# Side-chain changes in a minibinder against MsrA

The target is peptide methionine sulfoxide reductase MsrA.

Target sequence: MSDASHDDELETATLGGGCFWCVEAVLKELDGVRSVTSGYAGGHVEDPSYEAVCRGETGHAEVVQVAFAPETIAFRDLLEVFFTIHTPTTLNREGPDVGSQYRSAVYYHNDEQRRVVESVIGELEPLYDDDIVTEVEPLETFYPAEEYHQDYFDKNPSDTYCTVNVNPKLSKLREKHAELLA

Starting minibinder sequence: QRESEALERAREVYQLLKRATRIRHMMRLEGFGEDPAFQRFSRALDEAMSAAFELLEYLERRQ

Predicted complex (target, then binder):
């Protein structure tokens, strides 16, 4: 039944769509997603701290790195959820979170991911009044965020930040992508 | 103008409150979650965050 080849077929995606607490909480609900790690990518500072990223001096976006089983959930399906749960038309902002660290971004791991994300954006563009501004660049280095950031929603589901920012995204996920849930 | 400046200021307050939310989380992990003073602070922070969201929503609609 299970063997090493089945587990070894995981792919990785690196996605930024606002505060990584929010994106982590949503993507962890998907069938086929094996892990979601919050972190930083797309900037120029090595081993950045949370505080440095918050000051806007590192060039990094808040991202999640997702390990997923493509036979269960395709990268395209993951992207459709990702674009459903954040606003890809606001430069350096996701809702109330303003700053370059909150920018919409896909850091692709290979040329096929690049082609898929460009295809998805092309299909979504007519649905928006404003242009999609998502940064689409090759991944260079992913820096995991400090351990205390991981699983924030699981640890603090009743915090006002979560009930205002995360719960609506989870509701939208359940409404629009119920077939992809674990 | 006055409403645009108000929106910018409300966004600054929201950002400060979000940083406070992260610090509250760190203090919970450090073991302060059951302290009565911390619990009072924590409830006040949630109330302030809720008000900030309402203020932002109100001011953004006027743009």
């Amino acid at each position: 039944m299970s063997d090493a080849s089945h587990d070894d077929e995981l792919e990785t995606a690196t996605l930024g769509g606002g505060c990584f607490w929010c994106v982590e909480a949503v993507l962890k609900e998907l069938d086929g997603v094996r892990s979601v790690t919050s972190g930083y990518a797309g900037g120029h500072v090595e081993d950045p701290s949370y505080e440095a990223v918050c000051r806007g001096e590192t060039g990094h976006a808040e991202v999640v790195q997702v390990a997923f089983a493509p036979e269960t959930i395709a990268f395209r399906d993951l992207l459709e959820v990702f674009f459903t749960i954040h606003t890809p038309t606001t430069l350096n902002r996701e809702g109330p979170d303003v700053g370059s660290q909150y920018r919409s971004a896909v850091y692709y791991h290979n040329d096929e991911q690049r082609r898929v994300v460009e295809s998805v954006i092309g299909e979504l563009e007519p649905l928006y009044d404003d242009d999609i501004v998502t940064e689409v660049e090759p991944l260079e280095t992913f820096y995991p965020a400090e351990e205390y950031h991981q699983d924030y929603f699981d640890k603090n589901p009743s915090d006002t930040y979560c009930t205002v920012n995360v719960n609506p995204k989870l509701s939208k996920l359940r409404e629009k992508h119920a077939e992809l849930l674990a | 103008q006055r409403e645009s400046e108000a929106l910018e200021r409300a966004r600054e307050v929201y950002q400060l409150l979000k940083r406070a939310t992260r610090i509250r989380h760190m203090m919970r992990l450090e073991g302060f979650g059951e302290d009565p003073a911390f619990q009072r602070f924590s409830r006040a922070l949630d109330e302030a965050m809720s008000a900030a969201f309402e203020l932002l929503e109100y001011l953004e609609r006027r743009q």

All structures and effects on binding described here come from computation rather than experiment.

1. The first change is R28F, in helix 1 of the binder, where Arg28 hydrogen-bonds to the target's Asn156 and forms a salt bridge with Asp159. It is predicted to hinder binding severely, and the starting design remains the incumbent, the best design so far. The variant cannot be placed reliably on the target. Phenylalanine offers neither charge nor hydrogen-bond donors, which probably suits this polar patch poorly.

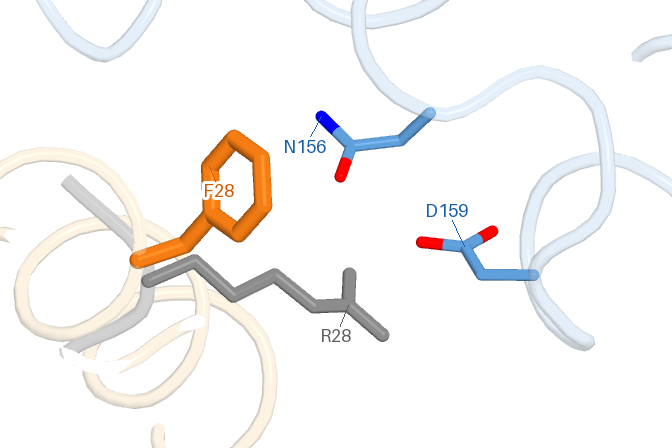
R28F beside the target's Asn156 and Asp159, with the old side chain gray, the new one orange and target residues blue. Only one of the repeated predictions is pictured each time, with dashes for its possible hydrogen bonds; the text counts only contacts that most of the models share.

2. K18Y replaces a helix 1 lysine that lies against the target's Cys19, Asp97 and Tyr161, pairs with the charge of Asp97 and hydrogen-bonds to Tyr102 and Tyr161. Predicted binding deteriorates sharply, and the change is discarded. No trustworthy binding mode emerges; a rigid, neutral ring presumably cannot stand in for a slender chain ending in a positive charge.

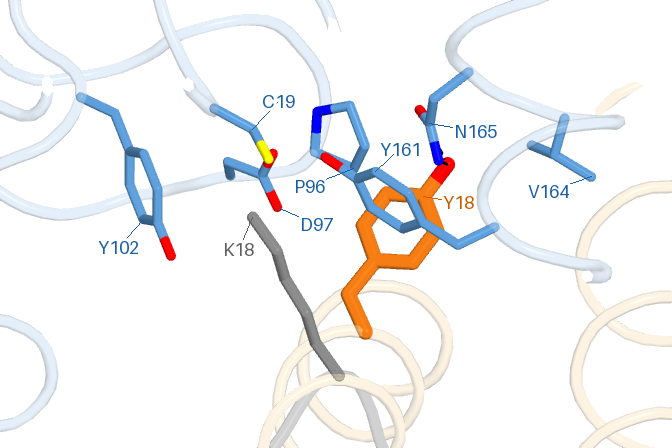
K18Y among the target's Cys19, Pro96, Asp97, Tyr102, Tyr161, Val164 and Asn165.

3. R19F+M49V alters the binder's Arg19, which grazes the target's Tyr50 from helix 1, and Met49, which rests on its Thr160 from helix 2. The modelled interaction suffers, so neither change is kept. Phe19 settles against Tyr50 and Val49 still meets Thr160. However, the binder's Tyr14 trades its contacts with the target's Asp97 for packing on Tyr161, and the binder's Phe53 leaves Thr160. These shifts may account for the decline, which cannot be assigned to either change.

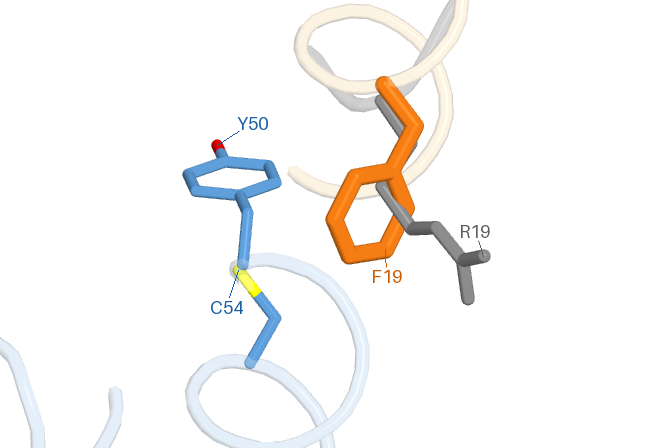
R19F with the target's Tyr50 and Cys54.

4. K18F+R24K revisits the binder's Lys18, the partner of the target's Asp97, and also changes Arg24, which forms a salt bridge from helix 1 to the target's Asp159. The result is a far looser predicted binder than the incumbent and is set aside. Its position on the target is uncertain. Another ring at position 18 is a plausible cause, given step 2, although R24K may contribute.

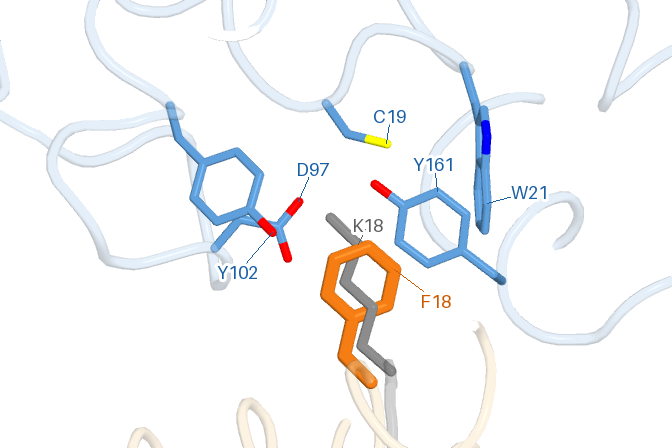
K18F amid the target's Cys19, Trp21, Asp97, Tyr102 and Tyr161.

5. S50T adds a methyl group to a helix 2 serine that only brushes the target's Thr160. Computed binding stays essentially flat, and the serine is retained. The threonine is equally peripheral, and the loss of contact between the binder's Phe53 and the target's Tyr161 carries no evident cost.

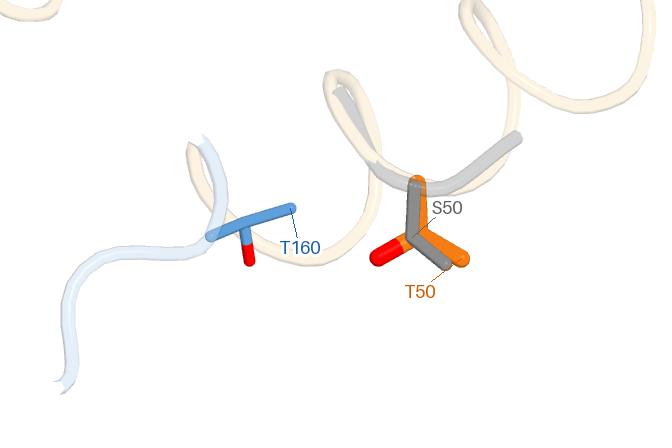
S50T next to the target's Thr160.

6. R11Y removes a helix 1 arginine whose positive charge sits close to that of the target's Arg93. For this binder, the change is predicted to help binding, and the variant becomes the incumbent. Tyr11 hydrogen-bonds to Arg93 and lies against Arg93, Pro96 and Val98 of the target. The gain probably comes from exchanging repulsion for a ring that covers this loop and a hydroxyl that can bond to it.

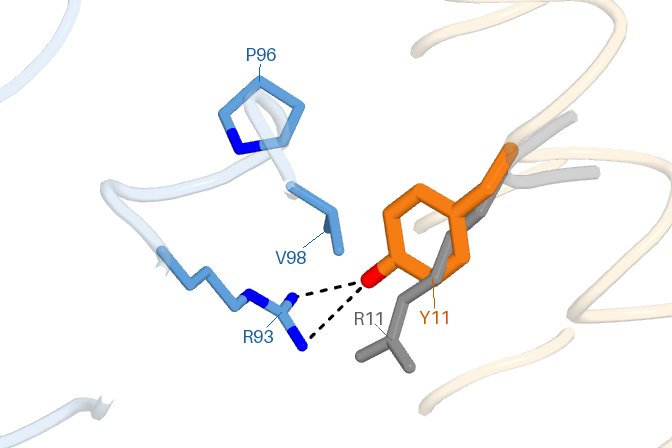
R11Y with the target's Arg93, Pro96 and Val98.

7. Y11L+D46S replaces that tyrosine together with the binder's Asp46, in helix 2, which packs against and hydrogen-bonds to the target's Thr160 while lying near the like-charged Asp159. Relative to the incumbent, predicted binding deteriorates greatly, and both changes are dropped. No dependable complex is obtained. Leucine lacks tyrosine's hydroxyl and flat ring, and serine may be too short to serve Thr160, but the two effects cannot be separated.

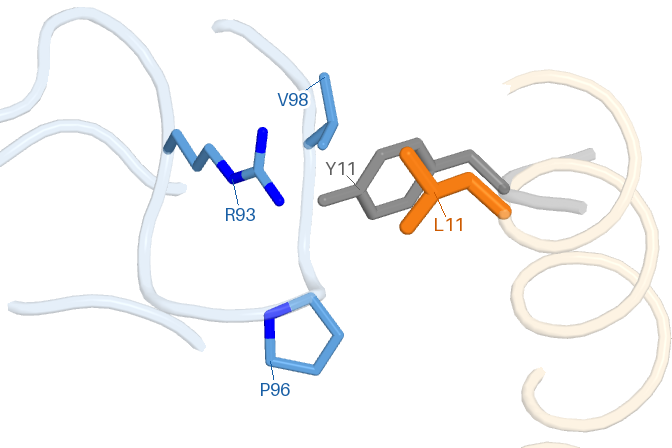
Y11L with the target's Arg93, Pro96 and Val98.

8. Q15N shortens a helix 1 glutamine that, in the incumbent, hydrogen-bonds to the backbone of the target's Val98. The modelled interaction is practically unaffected, and Gln15 stays. Asparagine makes no persistent contact with the target, which suggests that the original bond contributes little.

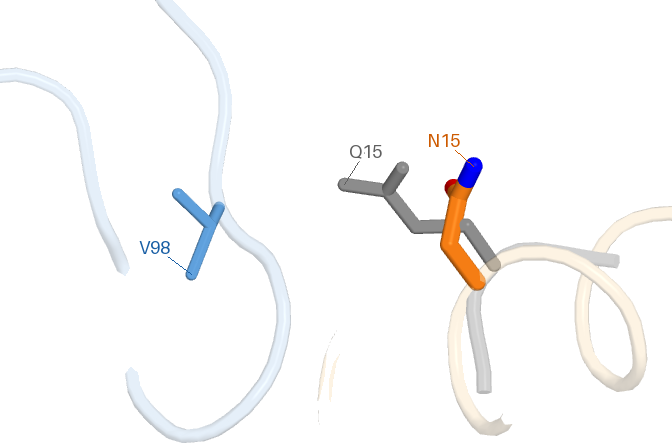
Q15N near the target's Val98.

9. R22K concerns a helix 1 arginine that now nestles among the target's Trp21, Tyr50, Tyr148 and His149, with a salt bridge to Glu51 and a hydrogen bond to Tyr148. The variant is expected to bind more loosely than the incumbent and is not adopted. Lysine keeps the same neighbours and the salt bridge but loses the hydrogen bond. It also lacks arginine's flat guanidinium group, which may matter among so many rings.

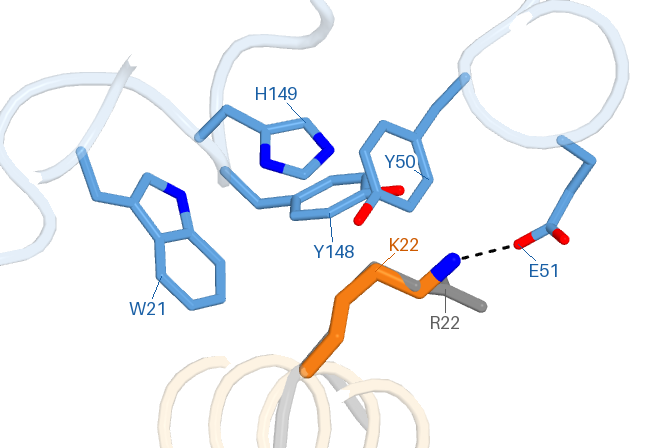
R22K among the target's Trp21, Tyr50, Glu51, Tyr148 and His149.

10. F53Y adds a hydroxyl to the helix 2 ring that contacts the target's Pro96, Thr160, Val164 and Asn165. Predicted binding stays about level, so Phe53 is kept. Tyr53 hydrogen-bonds to Asn165 but no longer packs against it or Pro96, while the binder's Met49 reaches the target's Tyr161. The gains and losses appear to cancel.

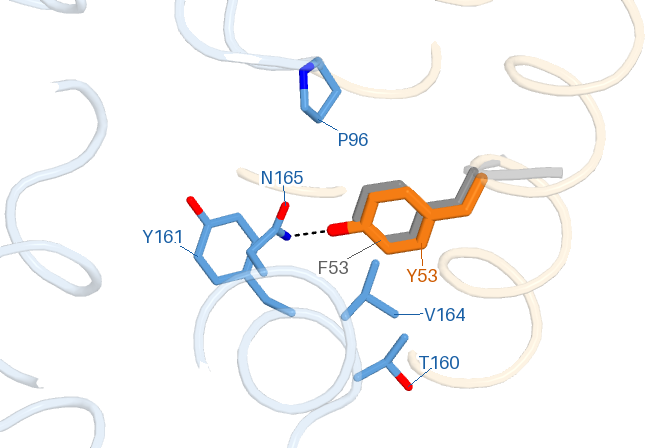
F53Y with the target's Pro96, Thr160, Tyr161, Val164 and Asn165.

11. R22F returns to the binder arginine that lies in the target's aromatic cluster and pairs with Glu51. The change is predicted to help binding and is carried into the incumbent. Phe22 preserves the packing on Trp21, Tyr50, Tyr148 and His149 with neither salt bridge nor hydrogen bond. The binder's Lys18 also gains contact with the target's Trp21, and its His25 with the target's Asn156. Read with step 9, this suggests that the site values a flat side chain above a charge.

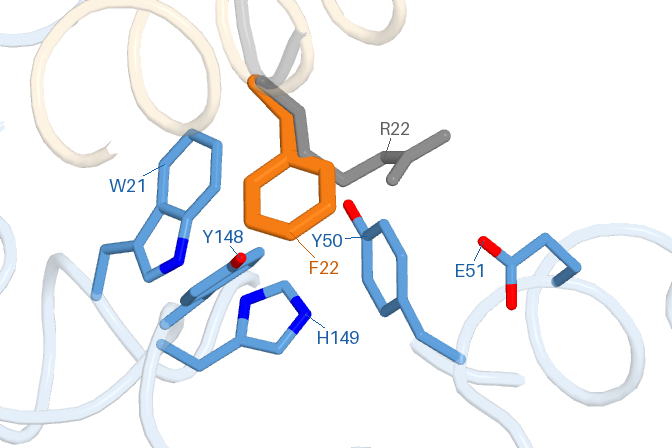
R22F among the target's Trp21, Tyr50, Glu51, Tyr148 and His149.

12. M26V+D46Q changes the binder's Met26, which leans on the target's Tyr148 from helix 1, and Asp46, which holds the target's Thr160 close to Asp159. Computed binding improves, and both changes join the incumbent. Val26 still touches Tyr148, while Gln46 maintains the hydrogen bonds to Thr160 and packs against Asp159. The binder's Glu30 gains a hydrogen bond to the target's Tyr148, and its Arg28 exchanges the Asp159 salt bridge for a bond to the target's Lys155 backbone. The binder's Lys18 loses its hydrogen bond to the target's Tyr161. Relief of repulsion at position 46 is an attractive explanation, but neither change is tested alone.

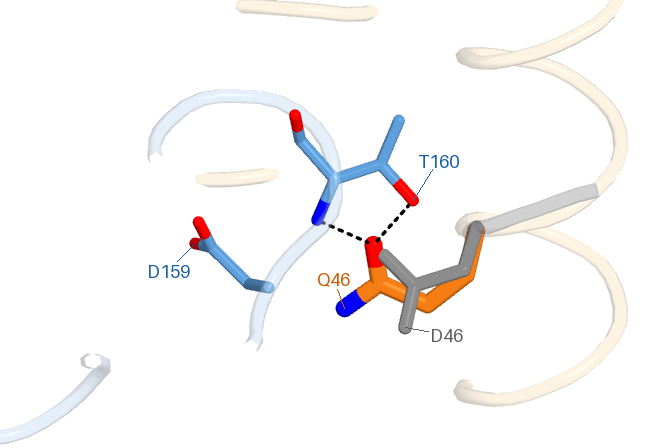
D46Q beside the target's Asp159 and Thr160.

13. F53Y is applied to the new incumbent, whose Phe53 touches the target's Pro96, Thr160, Tyr161, Val164 and Asn165. The predicted interaction is largely unaffected, and the change is left out. Tyr53 bonds to Asn165 as the binder's Tyr14 loses its own bond to that residue, and the binder's Met49 takes over contact with Tyr161. Contacts seem to be redistributed without net gain.

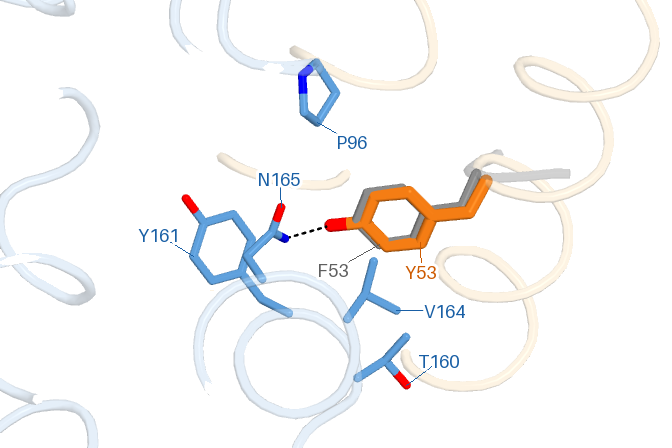
F53Y with the target's Pro96, Thr160, Tyr161, Val164 and Asn165.

14. R19Q+R28L removes the binder's Arg19, which skims the target's Tyr50, Glu51 and Cys54, and Arg28, which hydrogen-bonds to the target's Asn156 and Lys155 backbone. This variant is a much looser predicted binder than the incumbent and is rejected. Gln19 has no lasting contact, Leu28 scarcely reaches Asn156, and the binder's His25 stops packing on the target's Tyr148. Loss of Arg28 would fit step 1, but Arg19 is also replaced in the unfavorable step 3, so either change may be responsible.

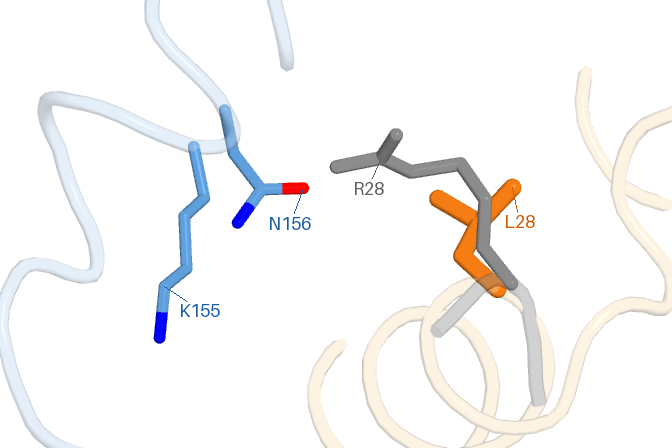
R28L beside the target's Lys155 and Asn156.

15. Y14F takes the hydroxyl from a helix 1 tyrosine that covers the target's Pro96 and Asp97 and hydrogen-bonds to Asp97 and Asn165. Modelled binding stays roughly flat, and Tyr14 is retained. Phe14 lies against Pro96 and Tyr161, and the binder's Lys18 regains its hydrogen bond to Tyr161, perhaps compensating for the bonds lost.

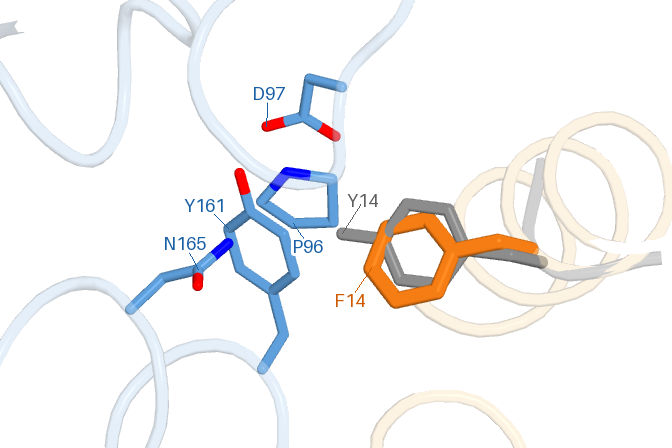
Y14F with the target's Pro96, Asp97, Tyr161 and Asn165.

16. S50L puts a larger, hydrophobic residue in place of the binder's Ser50, at the margin of the target's Thr160. The change is predicted to be binding-neutral and is not kept. Leucine only grazes Thr160 and Val164, apparently burying too little surface to matter.

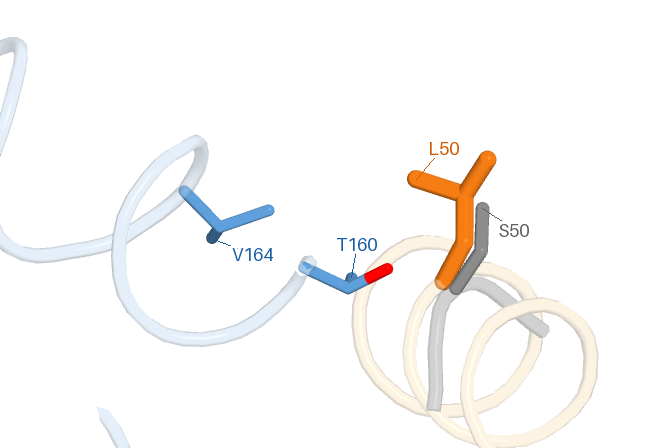
S50L near the target's Thr160 and Val164.

The best design is the incumbent from step 12, which carries R11Y+R22F+M26V+D46Q. It has a confidently modelled interface and is predicted to bind far better than the starting design.

Final sequence: QRESEALERAYEVYQLLKRATFIRHVMRLEGFGEDPAFQRFSRALQEAMSAAFELLEYLERRQ

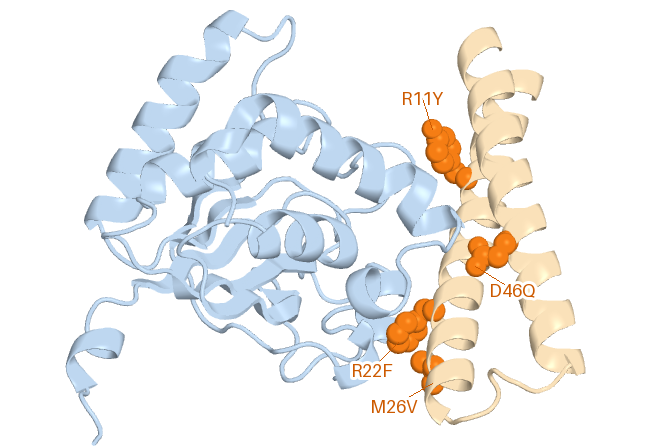
The whole final complex, with the target pale blue, the binder pale orange and side chains that differ from the start shown as orange spheres.

The predictions favor a binder whose helix 1 presents tyrosine at position 11 to the target's Arg93, Pro96 and Val98, lysine at 18 to its Asp97 and Tyr102, and phenylalanine at 22 to its Trp21, Tyr50, Tyr148 and His149. They also favor a long hydrogen-bond donor, arginine, at 28, facing the target's Lys155 and Asn156. The binder's His25 contacts the same region, although it is never varied. On helix 2, a neutral, polar glutamine at 46 suits the target's Asp159 and Thr160, with the caveat that it arrives together with Val26. Binder positions 14 and 53 accept either phenylalanine or tyrosine, while 15 and 50 are indifferent to the changes tried. The models argue against rings at 18, lysine at 22 and hydrophobic replacements at 28, and they suggest avoiding like charges opposite the target's Arg93 and, less certainly, Asp159.